The target is a DNA polymerase III delta subunit C-terminal domain-containing protein from Vibrio ishigakensis.

Target sequence: MLDELSSWLDKQGEGNMPELYKVLSAGAPLQLLEFGKKNDAFEQSLAAIEQFLQADFAHPNDFTSVVLKGDTISLLSAISISLLELQKSYFAPTQSVESHQTLRSLKSKLDYQQAFDMTQRLNQLVEQLTTHTGLNQELLISQWLIESKC

Starting nanobody, numbered sequentially along the chain: QVQLQESGGGLVQAGGSLRLSCAASGRTSSTTAMGWFRQAPGKEREFVAAIYLNSGATYDADSVKGRFAISRDNAKNTVYLQMNSLKPEDTAVYYCAALRVGGSSQTAENYDYWGQGTQVTVSS

Modelled complex:
Amino acid sequence: MLDELSSWLDKQGEGNMPELYKVLSAGAPLQLLEFGKKNDAFEQSLAAIEQFLQADFAHPNDFTSVVLKGDTISLLSAISISLLELQKSYFAPTQSVESHQTLRSLKSKLDYQQAFDMTQRLNQLVEQLTTHTGLNQELLISQWLIESKC
Amino acid sequence: QVQLQESGGGLVQAGGSLRLSCAASGRTSSTTAMGWFRQAPGKEREFVAAIYLNSGATYDADSVKGRFAISRDNAKNTVYLQMNSLKPEDTAVYYCAALRVGGSSQTAENYDYWGQGTQVTVSS
Repeated sequence: MLDELSSWLDKQGEGNMPELYKVLSAGAPLQLLEFGKKNDAFEQSLAAIEQFLQADFAHPNDFTSVVLKGDTISLLSAISISLLELQKSYFAPTQSVESHQTLRSLKSKLDYQQAFDMTQRLNQLVEQLTTHTGLNQELLISQWLIESKC
Repeated sequence: QVQLQESGGGLVQAGGSLRLSCAASGRTSSTTAMGWFRQAPGKEREFVAAIYLNSGATYDADSVKGRFAISRDNAKNTVYLQMNSLKPEDTAVYYCAALRVGGSSQTAENYDYWGQGTQVTVSS
């Protein structure tokens, strides 16, 4: 389990590892990062958010499908960390954001307050999903994304 | 529709190098990753390498690790496969493919668009 994440990080090489992944690996338990190793799900989830926010008539299905097929809590937590990096980027140069085209795209579309609110609602969603059983995860995850589109 | 055009294939002696290119055109804004697959005669298509266009994160098959490198030039909508230390077993038709969203970049069935392929032949 952890060996698979470590192997993937080694394959990226120390000098070639995307800056965002350095933050994810340093700031979260290793099990939170395993999701992206097996199914590419983290990159797909960020892309689905960006595509949803850019389109006039978008459906959240691409995002919810990716997140629900993978390790849902780990993916949402990694997205929350990514959104915290986005928040930092409004106040200081933030290499994890500057080196990731999807995060730069989100920065150009969202202002600080929108990124903050999006992060706060995501953290509340993660808390709900980790502390309660019987929730309709697809509906709640879809609602989070829909509400992020001002 | 995304159109993919491979180039750079050919005949090379073992130990040599080739660089494959794949230029993407059309509605490329929804493409999240591009990859290379190969198919030798009588064998199934196999994954070679993939790159996420937004992050630059790469994935390589074990059989080519350390010898092949995938890279991108987003300004030209082009990905490259640098192939070094080529072996006769690398002989195959190499296909470029584009992935929108929906599954592993290492699985051919998840890719939405495919090029026509370019032949690489490695002589001993």

All structures and effects described here are model predictions, and none has been checked by experiment.

The first trial makes the nanobody mutations Ser30Thr, Ser55Arg and Ser105Thr, and predicted binding is much weaker. All three serines hydrogen-bond to the target: Ser30 in CDR1 through its backbone to Gln51, Ser55 in CDR2 to Glu43, and Ser105 in CDR3 to Asp40. Arginine might seem a natural partner for an acid, but it could be too large here. The variant has no reliable pose, so the starting design remains the baseline.

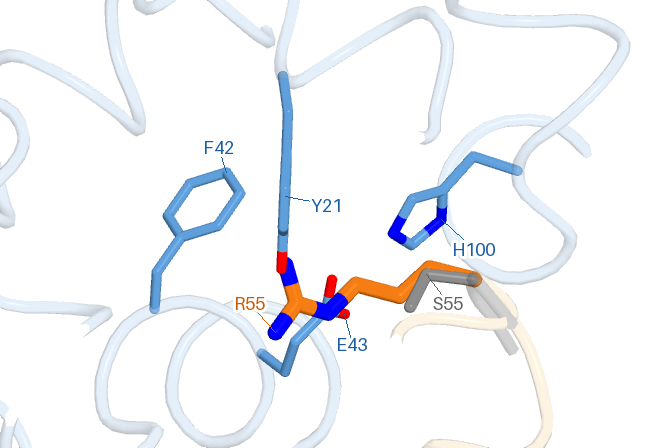
Ser55Arg, laid onto the baseline pose near target Tyr21, Glu43 and His100, with the old side chain gray, the new one orange and target residues blue. These views use one predicted model apiece and draw its polar contacts as dashes; the text counts only contacts that most of the models share.

Tyr52Leu with Ser104Tyr is predicted to bind far worse. The CDR2 tyrosine lies against target Asp40, Glu43 and Gln44 and hydrogen-bonds to Asp40 and Gln44, while Ser104 in CDR3 also bonds to Asp40. Leucine gives up both ring and hydroxyl, and the new tyrosine adds bulk nearby. Either could explain the failure to dock convincingly.

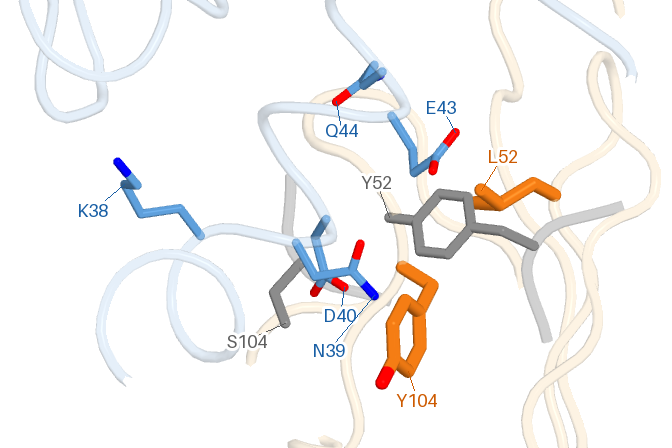
Tyr52Leu and Ser104Tyr, with target Asp40, Glu43 and Gln44.

Combining Leu53Ala, Tyr59Ile and Gly103Leu is predicted to weaken binding. In CDR2, Leu53 only grazes target Gln101, whereas Tyr59 rests on target Asp40. Gly103 in CDR3 makes a backbone hydrogen bond to target Gln44, a close approach that a side chain might obstruct. With no dependable pose, that remains conjecture.

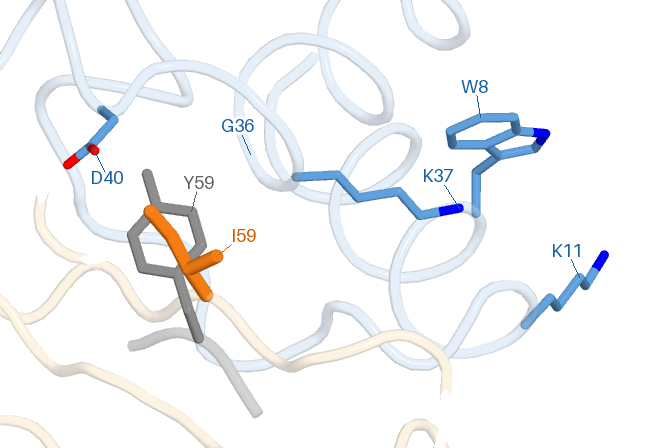
Tyr59Ile, with target Lys37 and Asp40.

With Tyr59Arg, Gly102Ile and Ser104Asp, predicted binding is stronger. Arg59 turns a packing contact with target Asp40 into a salt bridge, and also lies against target Lys37 and bonds to its backbone. In CDR3, where glycine merely brushed target Gln44, Ile102 packs against target Asp62. Asp104 looks unfavorable, replacing a hydrogen bond to Asp40 with a like charge, so the gains presumably outweigh it. The pose also shifts, pairing nanobody Lys65 with target Glu14 and ending Tyr52's packing on target Gln44. All three mutations enter the baseline.

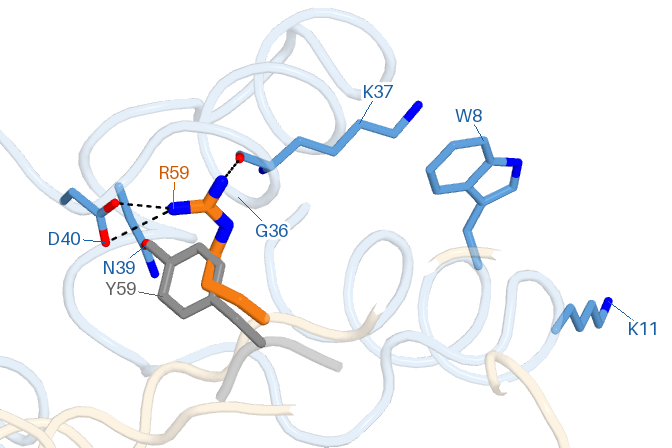
Tyr59Arg, with target Lys37, Asn39 and Asp40.

The next trial, Ala57Ser with Arg59Tyr, is predicted to bind more tightly. Ala57 in CDR2 sat against target Pro18 and Tyr21, whereas the serine hydroxyl bonds to target Asp40. Tyr59 gives up the salt bridge but keeps the bond to the target's Lys37 backbone and packs on Lys37 and Lys38, so the bridge appears dispensable. As the pose moves again, Tyr52 loses a hydrogen bond to Asp40, and nanobody Asn54 rearranges its hold on target Gln101 while gaining a bond to Glu43 and packing on His100. Both mutations are carried forward.

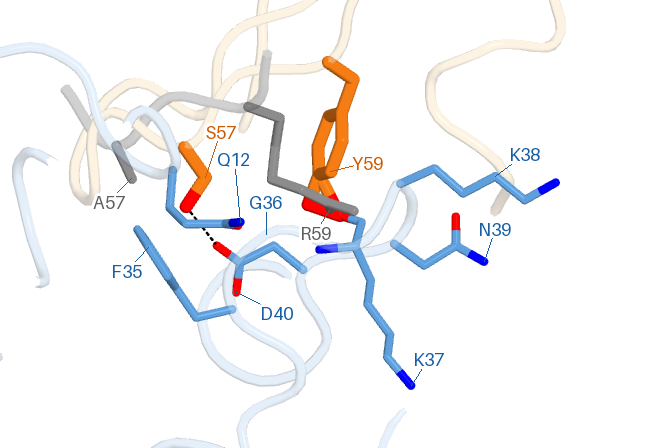
Arg59Tyr and Ala57Ser, with target Lys37, Lys38 and Asp40.

Ser29Lys, Ser55Ala and Gln106Ala together are predicted to bind much more weakly. Ser29 in CDR1 hydrogen-bonds to target Glu50, and Gln106 in CDR3 leans on target Lys38. Ser55 now nestles among target Tyr21, Phe35 and Glu43 and bonds to Asp40, which alanine's methyl group cannot do. Whatever lysine might gain near Glu50, no credible complex emerges.

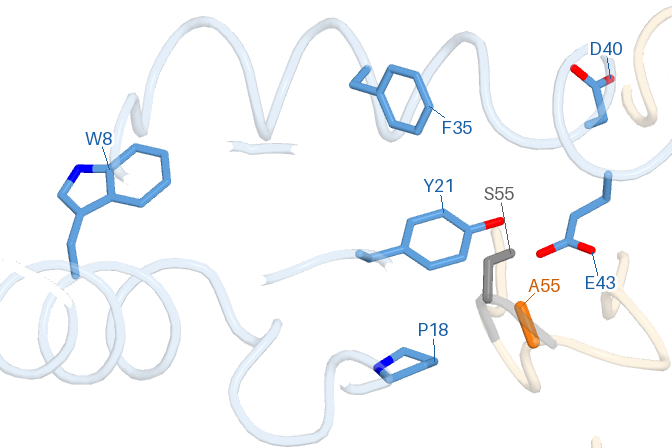
Ser55Ala, with target Tyr21, Phe35, Asp40 and Glu43.

Predicted binding is weaker for Thr32Leu, Ile51Thr and Thr58Ile. In CDR1, Leu32 packs on target Glu43 and Gln44 just as threonine did. In CDR2, position 51 loses a glancing contact with target Glu14, and position 58, which skimmed target Gln12 and Glu14, now skims only Gln12. These small differences do not really explain the loss.

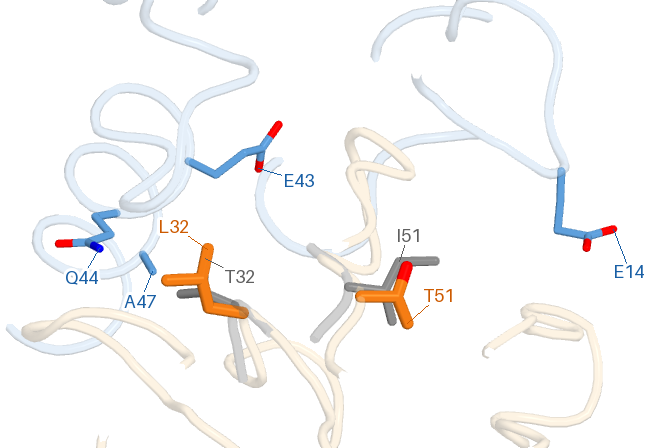
Thr32Leu and Ile51Thr, with target Glu14, Glu43 and Gln44.

Pairing Tyr52Asn with Leu53Lys is predicted to weaken binding greatly, and no trustworthy pose results. In this baseline Tyr52 packs on target Asp40 and bonds to Gln44 and to the backbones of Lys38 and Asp40. Asparagine is polar but lacks the ring's reach and surface. Since Leu53 hardly meets target Gln101, the missing ring is the likelier cause, though the lysine may contribute.

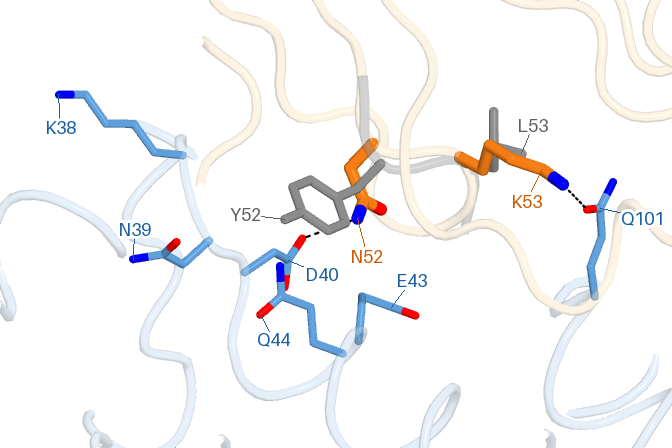
Tyr52Asn and Leu53Lys, with target Lys38, Asp40, Gln44 and Gln101.

Ser29Asp with Ile102Gly leaves predicted binding about the same. Asp29 swaps a hydrogen bond to target Glu50 for charge repulsion, and Gly102 gives up packing on target Asp62 and Val66. Two new hydrogen bonds may compensate, one from the Asp29 backbone to target Gln101 and one from nanobody Tyr59 to the target's Asp40 backbone. The baseline is unchanged.

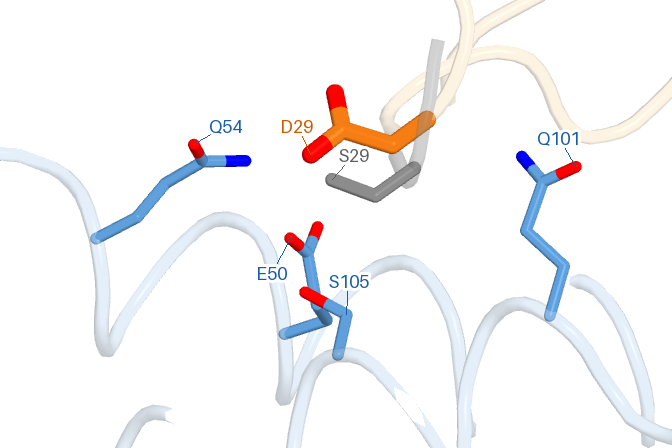
Ser29Asp, with target Glu50 and Gln101.

Tyr52Phe plus Tyr59His is predicted to bind better. Phe52 forfeits the tyrosine's hydrogen bonds but lies against target Asp40 and Gln44, suggesting that the ring matters more than the hydroxyl. His59 leaves target Lys37 and Lys38 and bonds to Asp40, a suitable partner for an imidazole donor. Elsewhere, nanobody Ser55 loses its bond to Asp40 and Gln106 its contact with Lys38. The two mutations cannot be credited separately, and both join the baseline.

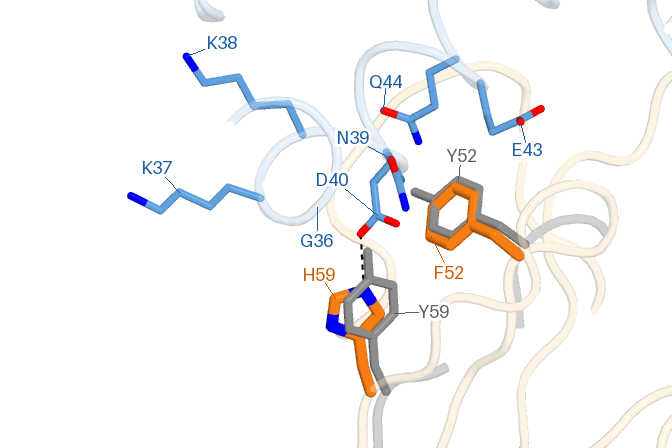
Tyr52Phe and Tyr59His, with target Lys37, Lys38, Asp40 and Gln44.

For Phe52Tyr with Asn54Leu, predicted binding is far weaker, with no settled pose. Tyrosine served at 52 in earlier baselines, so suspicion falls on the leucine. Asn54 in CDR2 bonds to target Glu43, Thr102 and the Gln101 backbone while packing on Glu43 and His100. Leucine is similar in shape, but its side chain cannot hydrogen-bond.

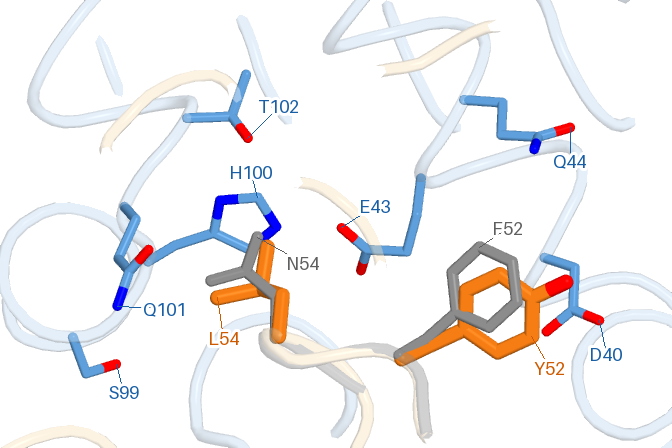
Asn54Leu and Phe52Tyr, laid onto the baseline pose near target Asp40, Glu43, His100 and Thr102.

The trial of Asn54Gln, Val101Lys and Gly103Arg is predicted to bind much worse. Glutamine keeps the amide, but its extra carbon may carry it past Asn54's partners. Val101 in CDR3 fits against target Ala47, Ala48 and Gln51, a largely nonpolar patch ill suited to lysine, and arginine could crowd Gly103's approach to target Gln44. The pose is too uncertain to separate these possibilities.

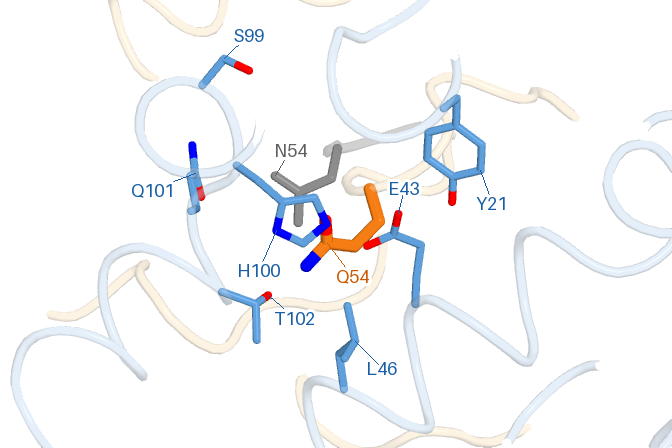
Asn54Gln, laid onto the baseline pose near target Glu43, His100, Gln101 and Thr102.

Asn54Thr, Val101Ile and Gly103Ser are likewise predicted to weaken binding sharply, again without a reliable pose. The changes are milder, yet threonine may be unable to span target Glu43 and Thr102, and the other two add bulk against the target helix bearing Gln44 and Ala48.

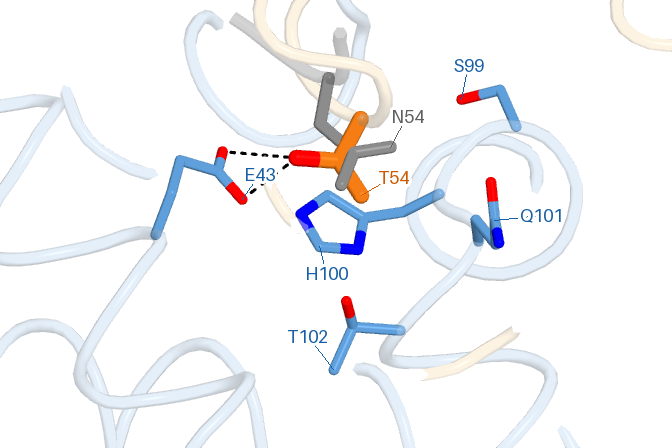
Asn54Thr, with target Glu43, His100, Gln101 and Thr102.

With Thr32Ile, Asn54Ser and Val101Ile, the nanobody is predicted to bind far more weakly. Ser54 bonds to target Gln101 and Thr102 but lacks asparagine's contacts with Glu43 and His100. Ile101 keeps target Ala48 and Gln51, loses Ala47 and adds a backbone bond to Gln44. Ile32 packs on that same Gln44, whereas threonine scarcely reached target Glu43 and Ala47. The pose shifts, pulling Phe52, Ser55 and Ile102 off target Gln44, Tyr21 and Val66, respectively. New contacts, including those of Phe52 and Ser55 with target Glu43, apparently do not compensate.

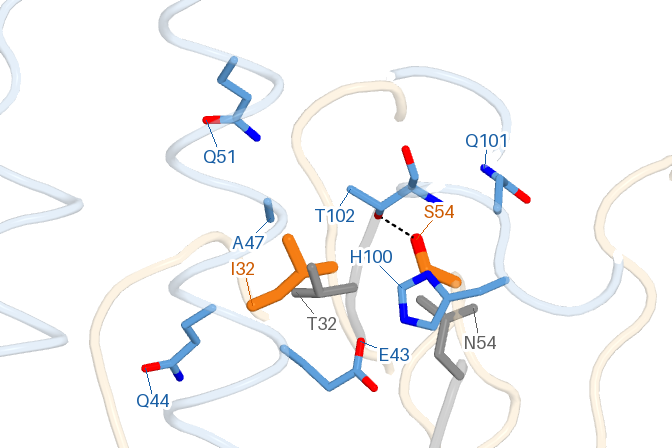
Asn54Ser and Thr32Ile, with target Glu43, Gln44, Gln101 and Thr102.

His59Tyr with Val101Gln makes predicted binding much weaker and yields no convincing complex. Histidine's bond to target Asp40 is removed, but earlier baselines tolerated tyrosine here. The likelier problem is a long, polar glutamine where valine fitted against target Ala47 and Ala48.

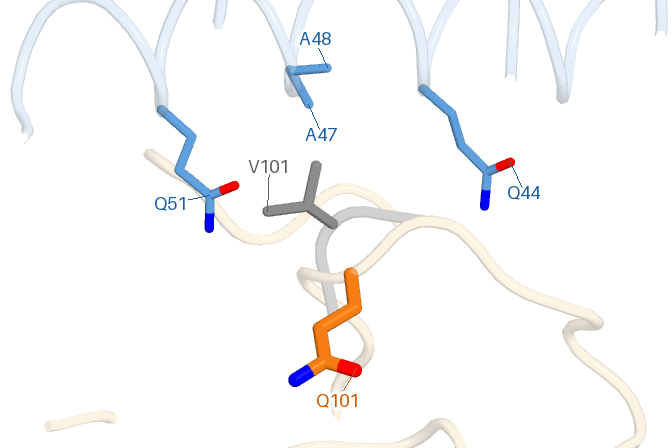
Val101Gln, laid onto the baseline pose near target Ala47, Ala48 and Gln51.

The best design overall is the baseline from the Tyr52Phe and Tyr59His trial, which also carries Ala57Ser, Gly102Ile and Ser104Asp. It has a confidently modelled interface and is predicted to bind much more tightly than the starting nanobody.

Final sequence: QVQLQESGGGLVQAGGSLRLSCAASGRTSSTTAMGWFRQAPGKEREFVAAIFLNSGSTHDADSVKGRFAISRDNAKNTVYLQMNSLKPEDTAVYYCAALRVIGDSQTAENYDYWGQGTQVTVSS

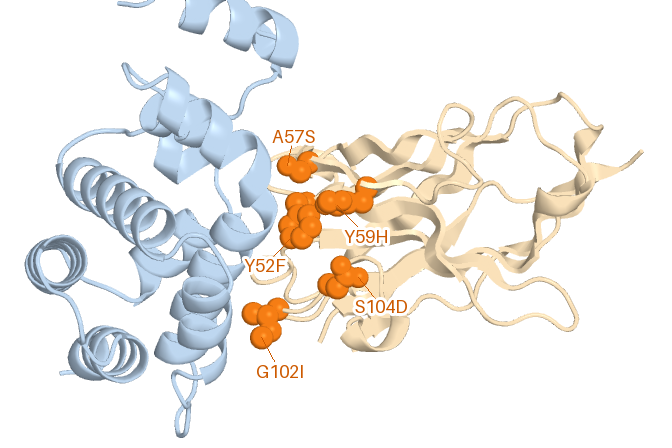
The final complex, with the target pale blue, the nanobody pale orange and side chains that differ from the start as orange spheres.

The predictions favor a binder that grips the target's helical face from Asn39 to Gln51, and the region around His100, through CDR2 and CDR3. In CDR2, that means an aromatic ring at 52 over target Asp40 and Gln44, and asparagine at 54 bridging target Glu43 to Gln101 and Thr102. Serines at 55 and 57 meet target Tyr21 and Asn39, respectively, and a hydrogen-bond donor at 59, here histidine, engages target Asp40. In CDR3, they favor compact valine at 101 against target Ala47, Ala48 and Gln51, and glycine at 103 with its backbone bonded to target Gln44. Isoleucine at 102 covers target Asp62 and Val66 but seems less essential, and Asp104 may simply be tolerated.

The changes to avoid are losing the ring at 52, replacing Ser55 or Asn54, and enlarging Val101 or Gly103. Every variant that did so is predicted to bind worse, although each carried more than one mutation, so these preferences remain inferences.